Client: The target is hydroxymyristoyl-ACP dehydratase from Guyparkeria, possibly a single domain of it, and the binder is a 64-residue minibinder.

Target sequence: MIDSPQPLAEWTPSPDMPVFRGHFPGNPLLPGAMLIDWAMSAYGDHLANTKAGGSGGADGVTAAPMAVRQARFPAPARPGIPLHLETQPARRGRTRLKVVATPAHGERHVVLDLLLEGQHTDPEATQ

Starting design: QFLEIEIDFENGEIRVSYSEEAFVEELIEILEALLKNKLRNSKTKKIAKKLYKPFKKIYRKIKR

The two are predicted to dock like this:
Amino acid sequence: MIDSPQPLAEWTPSPDMPVFRGHFPGNPLLPGAMLIDWAMSAYGDHLANTKAGGSGGADGVTAAPMAVRQARFPAPARPGIPLHLETQPARRGRTRLKVVATPAHGERHVVLDLLLEGQHTDPEATQ
Amino acid sequence: QFLEIEIDFENGEIRVSYSEEAFVEELIEILEALLKNKLRNSKTKKIAKKLYKPFKKIYRKIKR
């Protein structure tokens, strides 16, 4: 069954956000720093809601403090275009986050691709 | 309009490719956000110092 992948989060930046007036005049783009911040925060919230939260050990939130190893911006994120956060596992316990723009008219395309370092490299949780 | 940043923790390098000068100020903000994220989950001054030089070099080249 091939339903659309369930995104971890969705966000449609409003065309009325003040940032688009200054960034950049005549060429409004969602700041890449905001994309990163949104994706990381939403991913952290997702992990906290599923199971990783609530551990009282040494900073039990294992996913929130993940470092970015690689960031790509293959296409600009434009005002008013819905963004979906998706995730994939990657090698060595890493995680890939993708933010996909889904315009009503036109092709879906990636606007942010983050490769995150894993903190737990191989917990032997048979997969 | 295309921008790619790759951080290589093992060599302490940041590689940046971009095709649009209009993204110069954007690039600086992105690099700062990525460095902040890295520092947040690492107390290792060695890693942060390895990224600092490439960041300063890019920053000075862009902000001239």

How does the binder sit?

Consultant: Its first strand runs alongside a target strand, with backbone hydrogen bonds to Arg69, Ala71 and Phe73. Its first helix lies across the neighbouring surface, from target His23 and Phe24 to Ile36 and Val68. Every structure and binding outcome here comes from computation, and none from measurement.

Client: Taking that design as the reference, characterise the effect of E26R on binding.

Consultant: Unfavourable: binding is predicted to suffer. Glu26, in the binder's helix, hydrogen-bonds to target His23 and the backbone of Gly32, and rests against Phe24 and Pro31. Arginine is longer, oppositely charged and unable to accept hydrogen bonds through its side chain, so it probably cannot fill that role. The variant has no reliable pose from which to read new contacts.

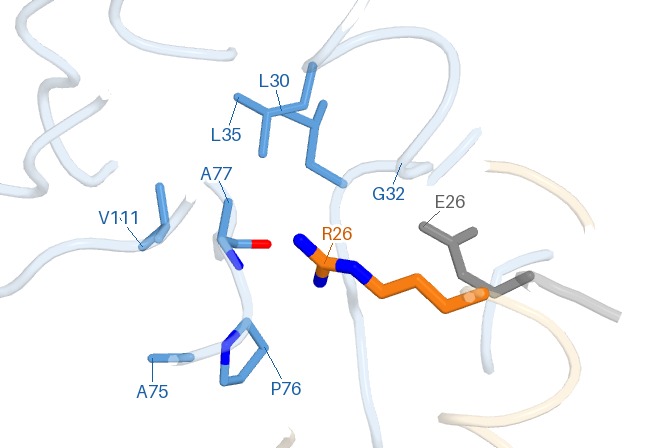
E26R is shown with target residues including Leu30, Gly32 and Pro76, with the old side chain gray, the new one orange and the target's residues blue. These views use one predicted model apiece and draw its polar contacts as dashes; the text goes by what most predictions agree on, which may be fewer bonds.

Client: Does the L34T variant bind more tightly or more loosely than the reference?

Consultant: More loosely, by prediction. Leu34, on the same helix, meets a hydrophobic patch of target Ile36, Val68 and Ala71. Threonine is shorter, more polar and less suited to a helix, any of which could matter. Its contacts are uncertain, because the complex is not modelled with confidence.

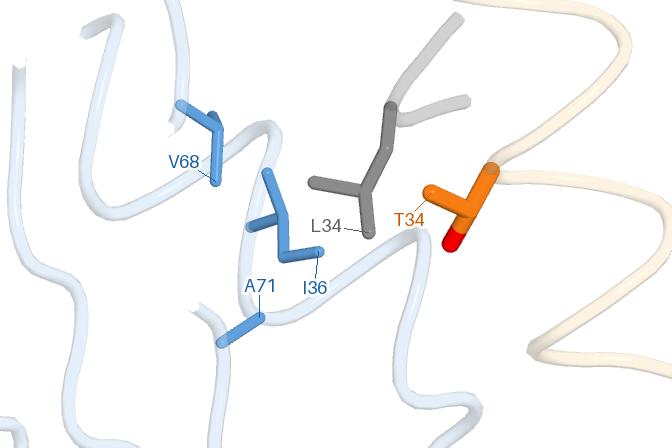
L34T is shown with target Ile36, Val68 and Ala71.

Client: Does F23P make the association less stable?

Consultant: No, the modelled association becomes more stable. In a binder loop just before the helix, Phe23 touches target Leu29. Proline keeps that contact and adds target Phe24. Its compact ring may fit this spot better, and it may also stiffen the approach to the helix. F23P joins the reference.

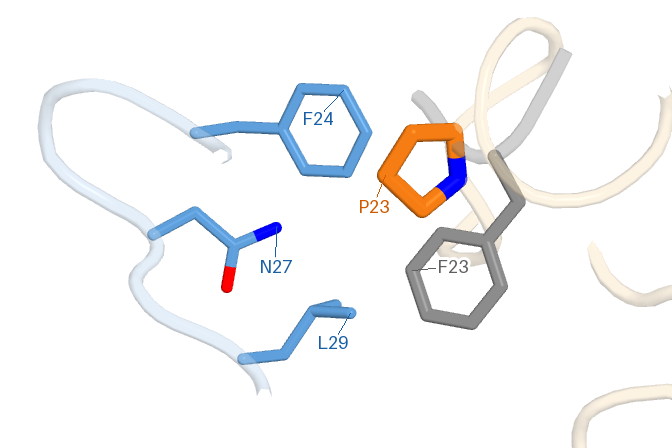
F23P is shown with target Phe24, Asn27 and Leu29.

Client: Does binding get worse or better with F2L?

Consultant: Worse, most likely, going by the prediction. Phe2, early in the binder's first strand, lies against target Phe73, Ala75 and Pro76, and makes a backbone hydrogen bond with Pro74. Leucine only grazes Phe73, Pro74 and Ala75. The broad aromatic ring seems to cover this surface, and hold the strand's end down, better than a smaller branched chain.

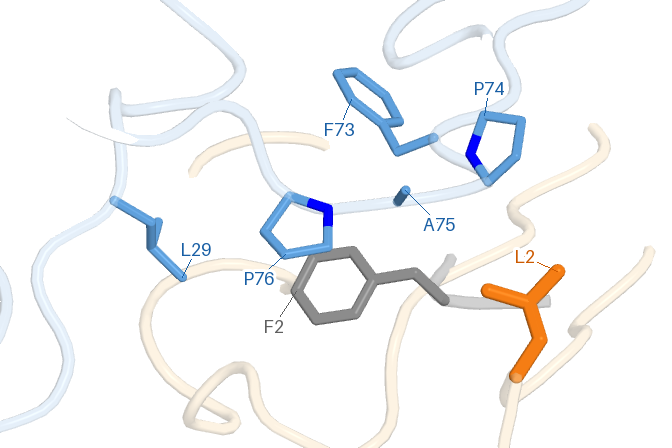
F2L is shown with target Leu29 and Phe73 through Pro76.

Client: Does the next trial, I5V, reduce affinity?

Consultant: No, predicted affinity seems to increase. Both residues make the same backbone hydrogen bond from the binder's strand to target Ala71. The gains are elsewhere: binder Leu34 settles against Ala71, Asn37 against target Val68, and Asn41 against target Ala67. Valine still suits a strand, and its smaller size may let the helix seat closer. I5V is carried forward.

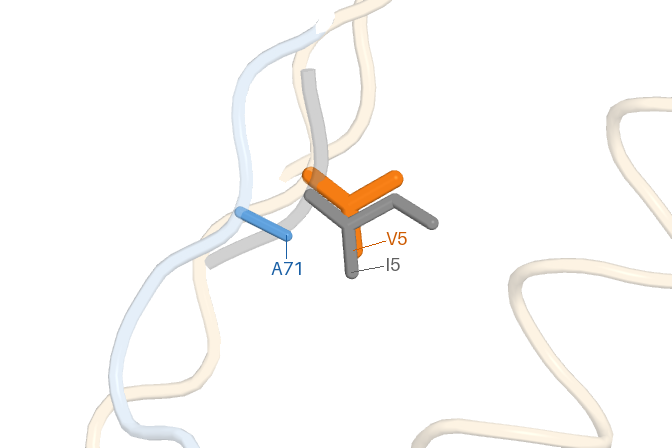
I5V is shown with target Ala71.

Client: What effect does N37W have?

Consultant: An unfavourable one in the prediction. Binder Asn37, on the helix, hydrogen-bonds to the target backbone at Met66 and Val68, and touches Ala67 and Val68. Tryptophan instead bonds to target Asp37 and leans on Met40 and Pro65. Binder Glu26 also loses touch with target Leu29, and Asn41 with Ala67. The bulky ring finds new partners, but they apparently do not repay what it disturbs.

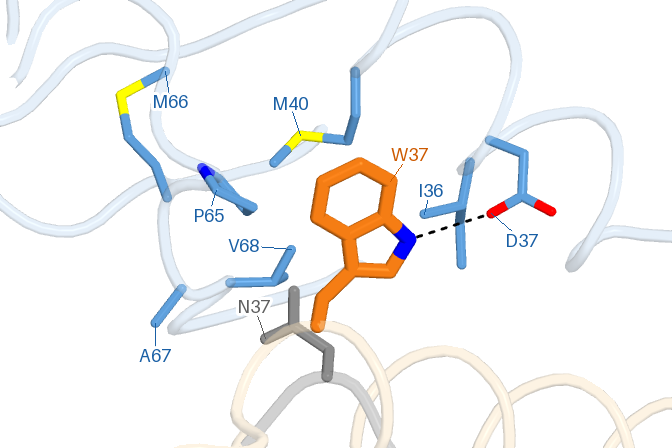
N37W is shown with target Asp37, Met40 and Pro65 through Val68.

Client: Is binding tighter or looser with E26I?

Consultant: It is expected to be looser. Isoleucine still touches target His23, Phe24 and Leu29, but gives up the glutamate's hydrogen bonds to His23 and Gly32 and its contact with Pro31. Further along, binder Asn37 and Asn41 lose contact with target Val68 and Ala67 respectively. Hydrophobic contact seems a poor substitute for the carboxylate.

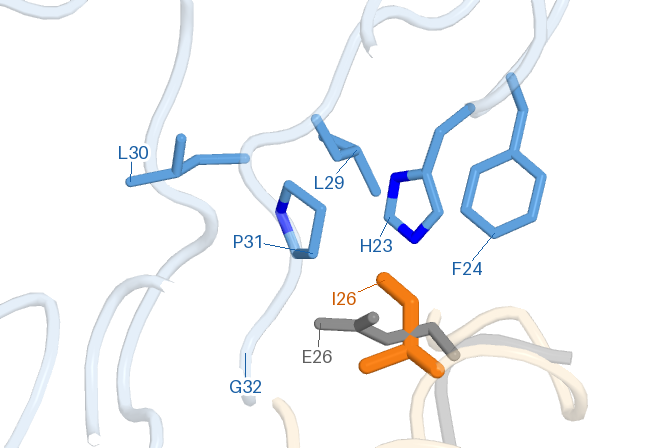
E26I is shown with target His23, Phe24 and Leu29 through Gly32.

Client: Does N41F destabilise the association?

Consultant: Yes, the computed association becomes less stable. Asn41, in the binder loop after the helix, touches target Ala67. Phenylalanine spreads over Pro65, Met66 and Ala67, so the contacts do not explain the loss. Touching more of the target is not enough in itself.

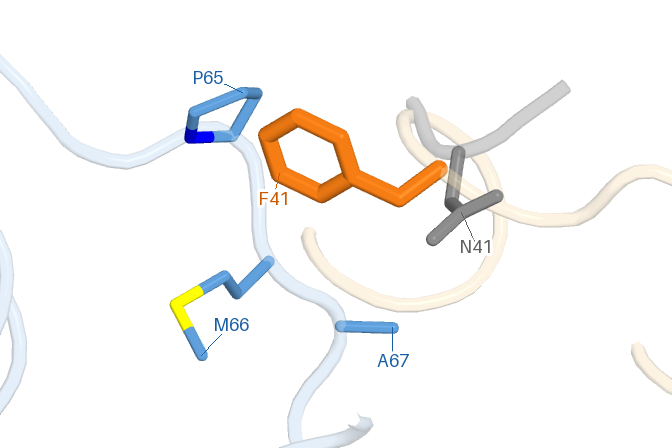
N41F is shown with target Pro65, Met66 and Ala67.

Client: Is V5H worse or better for binding?

Consultant: Far worse, according to the prediction. Val5 sits in the paired strand, with its backbone bonded to target Ala71, whereas the histidine variant has no trustworthy placement. A larger, polar ring may crowd the space where the binder's strand and helix meet the target, which would fit valine also outdoing isoleucine.

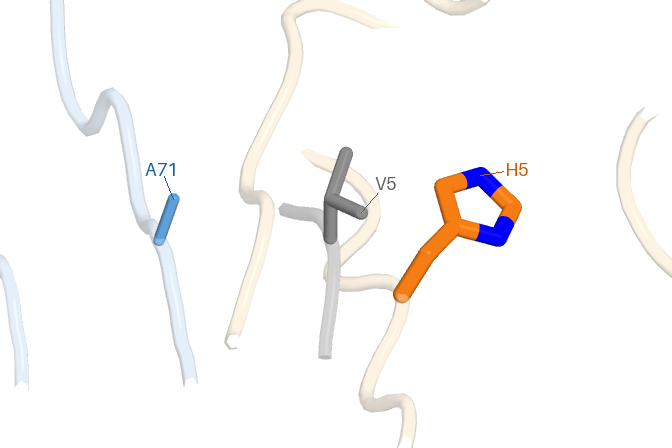
V5H is shown with target Ala71, with the variant laid onto the earlier design's pose.

Client: Does E26A lower affinity?

Consultant: Yes, modelled affinity seems to decrease. Alanine keeps only the contact with target Phe24, losing Leu29, Pro31 and the hydrogen bonds to His23 and Gly32. Binder Leu34 also slips away from target Ile36. With arginine, isoleucine and alanine all falling short, the likely requirement is glutamate's combination of reach and hydrogen-bond acceptors.

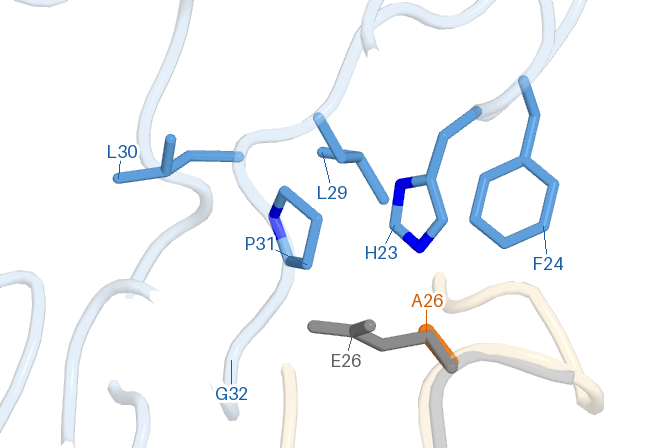
E26A is shown with target His23, Phe24 and Leu29 through Gly32.

Client: Characterise the effect of N37I.

Consultant: Unfavourable: computed binding suffers. Isoleucine touches target Val68, but loses Ala67 and cannot reproduce the asparagine's hydrogen bonds to the backbone of Met66 and Val68. Tryptophan loses those bonds too, which suggests that a small amide suits this stretch of target backbone better than a hydrophobic group.

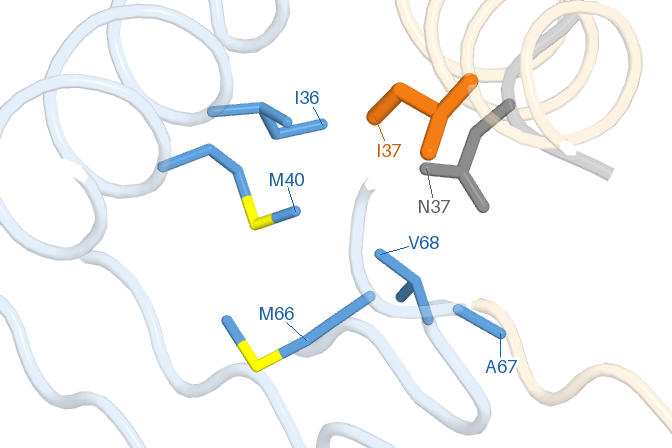
N37I is shown with target Ile36, Met40 and Met66 through Val68.

Client: Does Q1W/N41W bind more tightly or more loosely?

Consultant: More loosely, the prediction says. At the binder's tip, Gln1 only brushes target Pro74, while tryptophan lies against Ala75 and Pro76. Trp41 adds target Met66 to the existing Ala67 contact. Meanwhile binder Phe2 loses Pro76, so Trp1 may be competing with its neighbour. With both mutations made together, neither can be blamed alone.

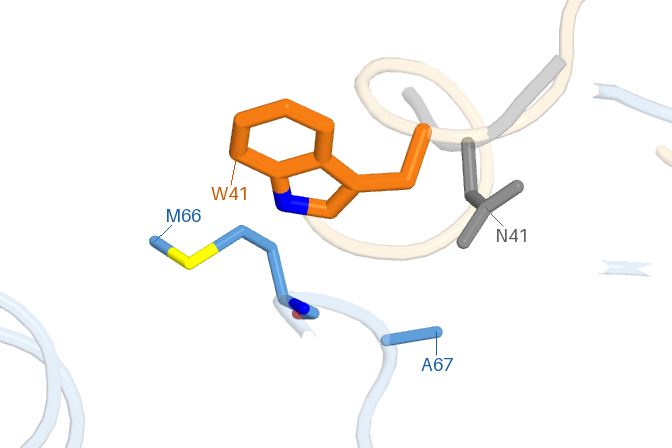
N41W is shown with target Met66 and Ala67.

Client: Does L34D make the association less stable?

Consultant: Yes, it is predicted to be much less stable, and no dependable pose emerges. Aspartate replaces the leucine facing target Ile36, Val68 and Ala71. Burying a charge there would cost its contact with water and offer no polar side chain in return. Together with the milder loss for threonine, this points to a need for hydrophobic bulk.

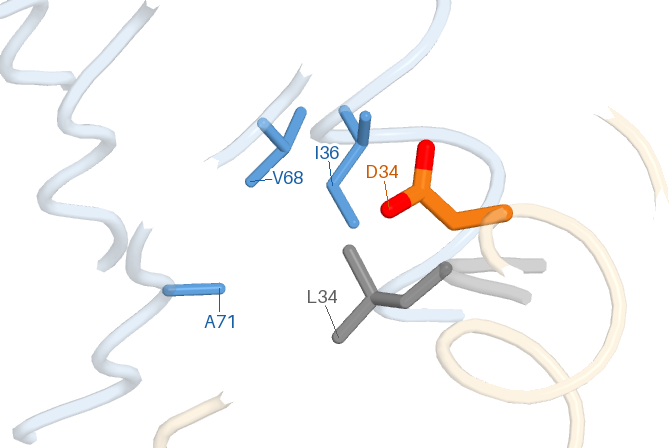
L34D is shown with target Ile36, Val68 and Ala71, with the variant laid onto the earlier design's pose.

Client: Does binding get worse or better with K38M?

Consultant: Better, most likely, as modelled. Neither lysine nor methionine makes a lasting target contact from this position in the binder's helix. Nearby, binder Asn41 trades its contact with target Ala67 for a hydrogen bond to the backbone of Pro65, and Asn37 no longer nestles against Val68. The effect may be indirect, and the contacts do not clearly explain it. K38M enters the reference.

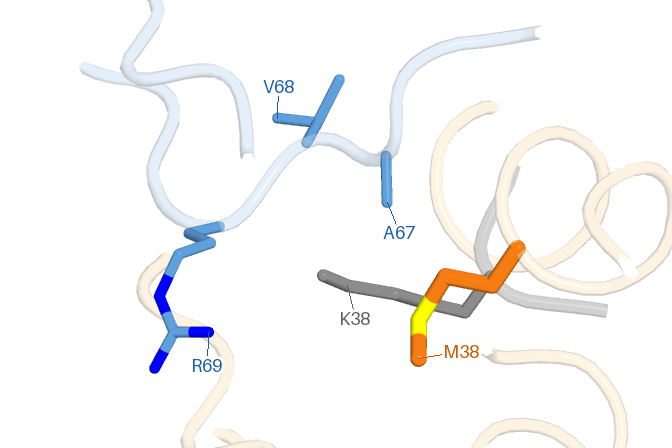
K38M is shown with target Ala67, Val68 and Arg69.

Client: Does Q1N reduce affinity?

Consultant: Yes, predicted affinity seems to fall. Glutamine and the shorter asparagine both merely skim target Phe73 and Pro74 from the binder's tip. Binder Phe2 even gains a contact with target Leu29, and Arg40 with target Pro65, so the contacts leave this result unexplained.

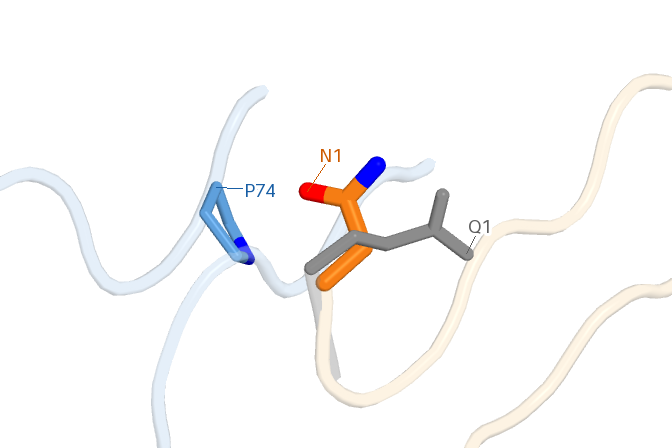
Q1N is shown with target Pro74.

Client: What does A33Y/N41E do to binding?

Consultant: The effect is favourable: predicted binding improves. On the binder's helix, Ala33 touches only the target's own Ala33. Tyrosine extends to target Ile36 and Asp37, and hydrogen-bonds to Asp37. Glu41 rests against target Pro65 in place of the asparagine's bond to its backbone. Binder Phe2 gains target Leu29 and Glu4 bonds to target Gln70, while binder Asn37 loses its bonds to Met66 and Val68.

Tyrosine's ring and hydroxyl look well matched to this partly hydrophobic, partly acidic surface, but the trial cannot divide the credit. Both mutations go into the reference.

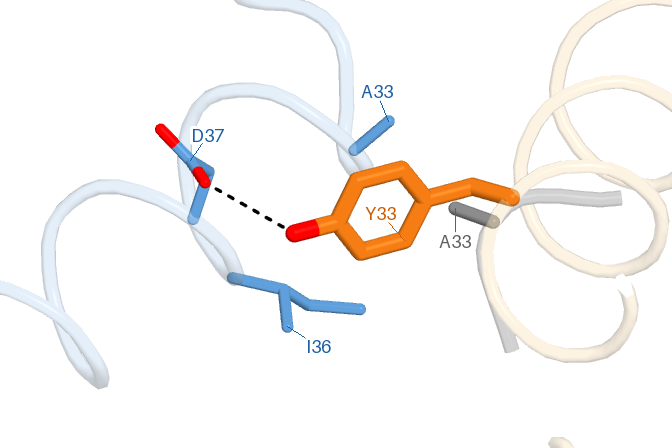
A33Y is shown with target Ala33, Ile36 and Asp37.

Client: On this reference, does F2L bind more tightly or more loosely?

Consultant: Far more loosely, by prediction. Phe2 now lies against target Leu29, Phe73, Ala75 and Pro76, with backbone bonds to Phe73 and Pro74. Leucine retains only the Phe73 bond and the Pro76 contact, and binder Phe9 loses target Val68. The penalty is larger than before, perhaps because the ring is now more fully engaged.

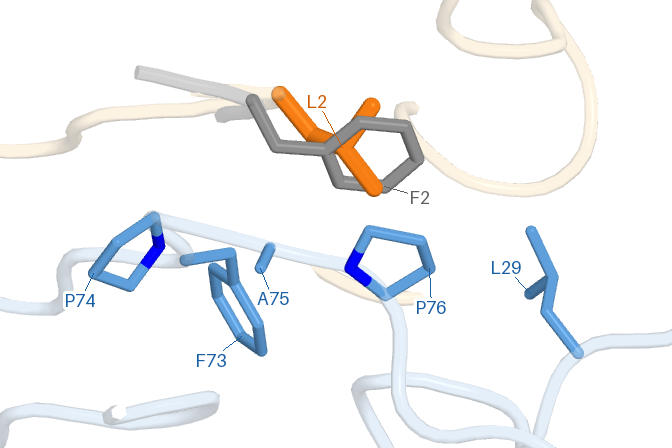
F2L is shown with target Leu29 and Phe73 through Pro76.

Client: Does Y33L make the association less stable?

Consultant: Yes, it is expected to become less stable. Leucine touches the same target residues, Ala33, Ile36 and Asp37, but cannot hydrogen-bond to Asp37. That suggests the tyrosine's hydroxyl matters, although the ring's shape may contribute too.

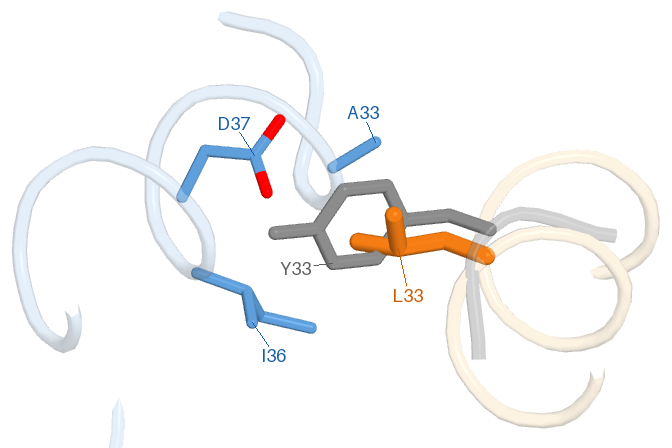
Y33L is shown with target Ala33, Ile36 and Asp37.

Client: Which design is best overall?

Consultant: The one carrying I5V/F23P/A33Y/K38M/N41E. It is predicted to bind far better than the start, and its interface is modelled with confidence.

Final design: QFLEVEIDFENGEIRVSYSEEAPVEELIEILEYLLKNMLRESKTKKIAKKLYKPFKKIYRKIKR

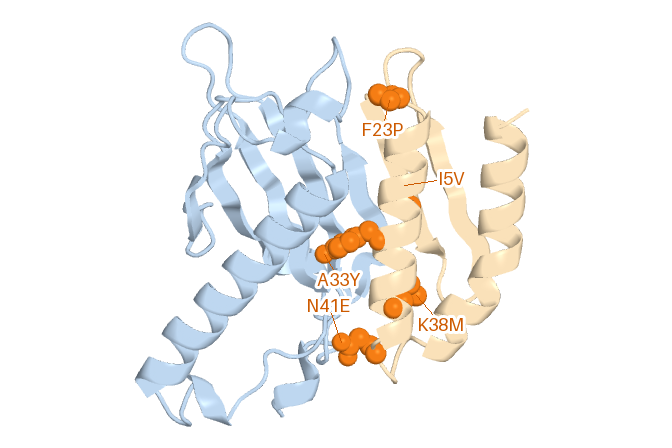
The whole final complex is shown with the target pale blue, the binder pale orange and the side chains that differ from the start as orange spheres.

Client: What does this target want from a binder?

Consultant: The predictions favor a strand paired with the target's Arg69 to Phe73 stretch. On that strand they favor phenylalanine at binder position 2, covering target Leu29, Phe73, Ala75 and Pro76, and a small hydrophobic valine at 5.

Just before the binder's helix, they favor proline at 23, against target Phe24 and Leu29. Along the helix, they favor glutamate at 26 for target His23 and the Gly32 backbone, tyrosine at 33 for target Asp37, and leucine at 34 near target Val68. Asparagine beats the hydrophobic replacements tried at 37, though its bonds to the target backbone are absent from the final design. Met38 is favored for unclear reasons, and Glu41 only in company with Tyr33.

They disfavor shrinking binder Phe2, a bulky polar ring at 5, removing the carboxylate at 26, a short polar or charged side chain at 34, and large aromatics at 37 or 41, even where these reach more of the target.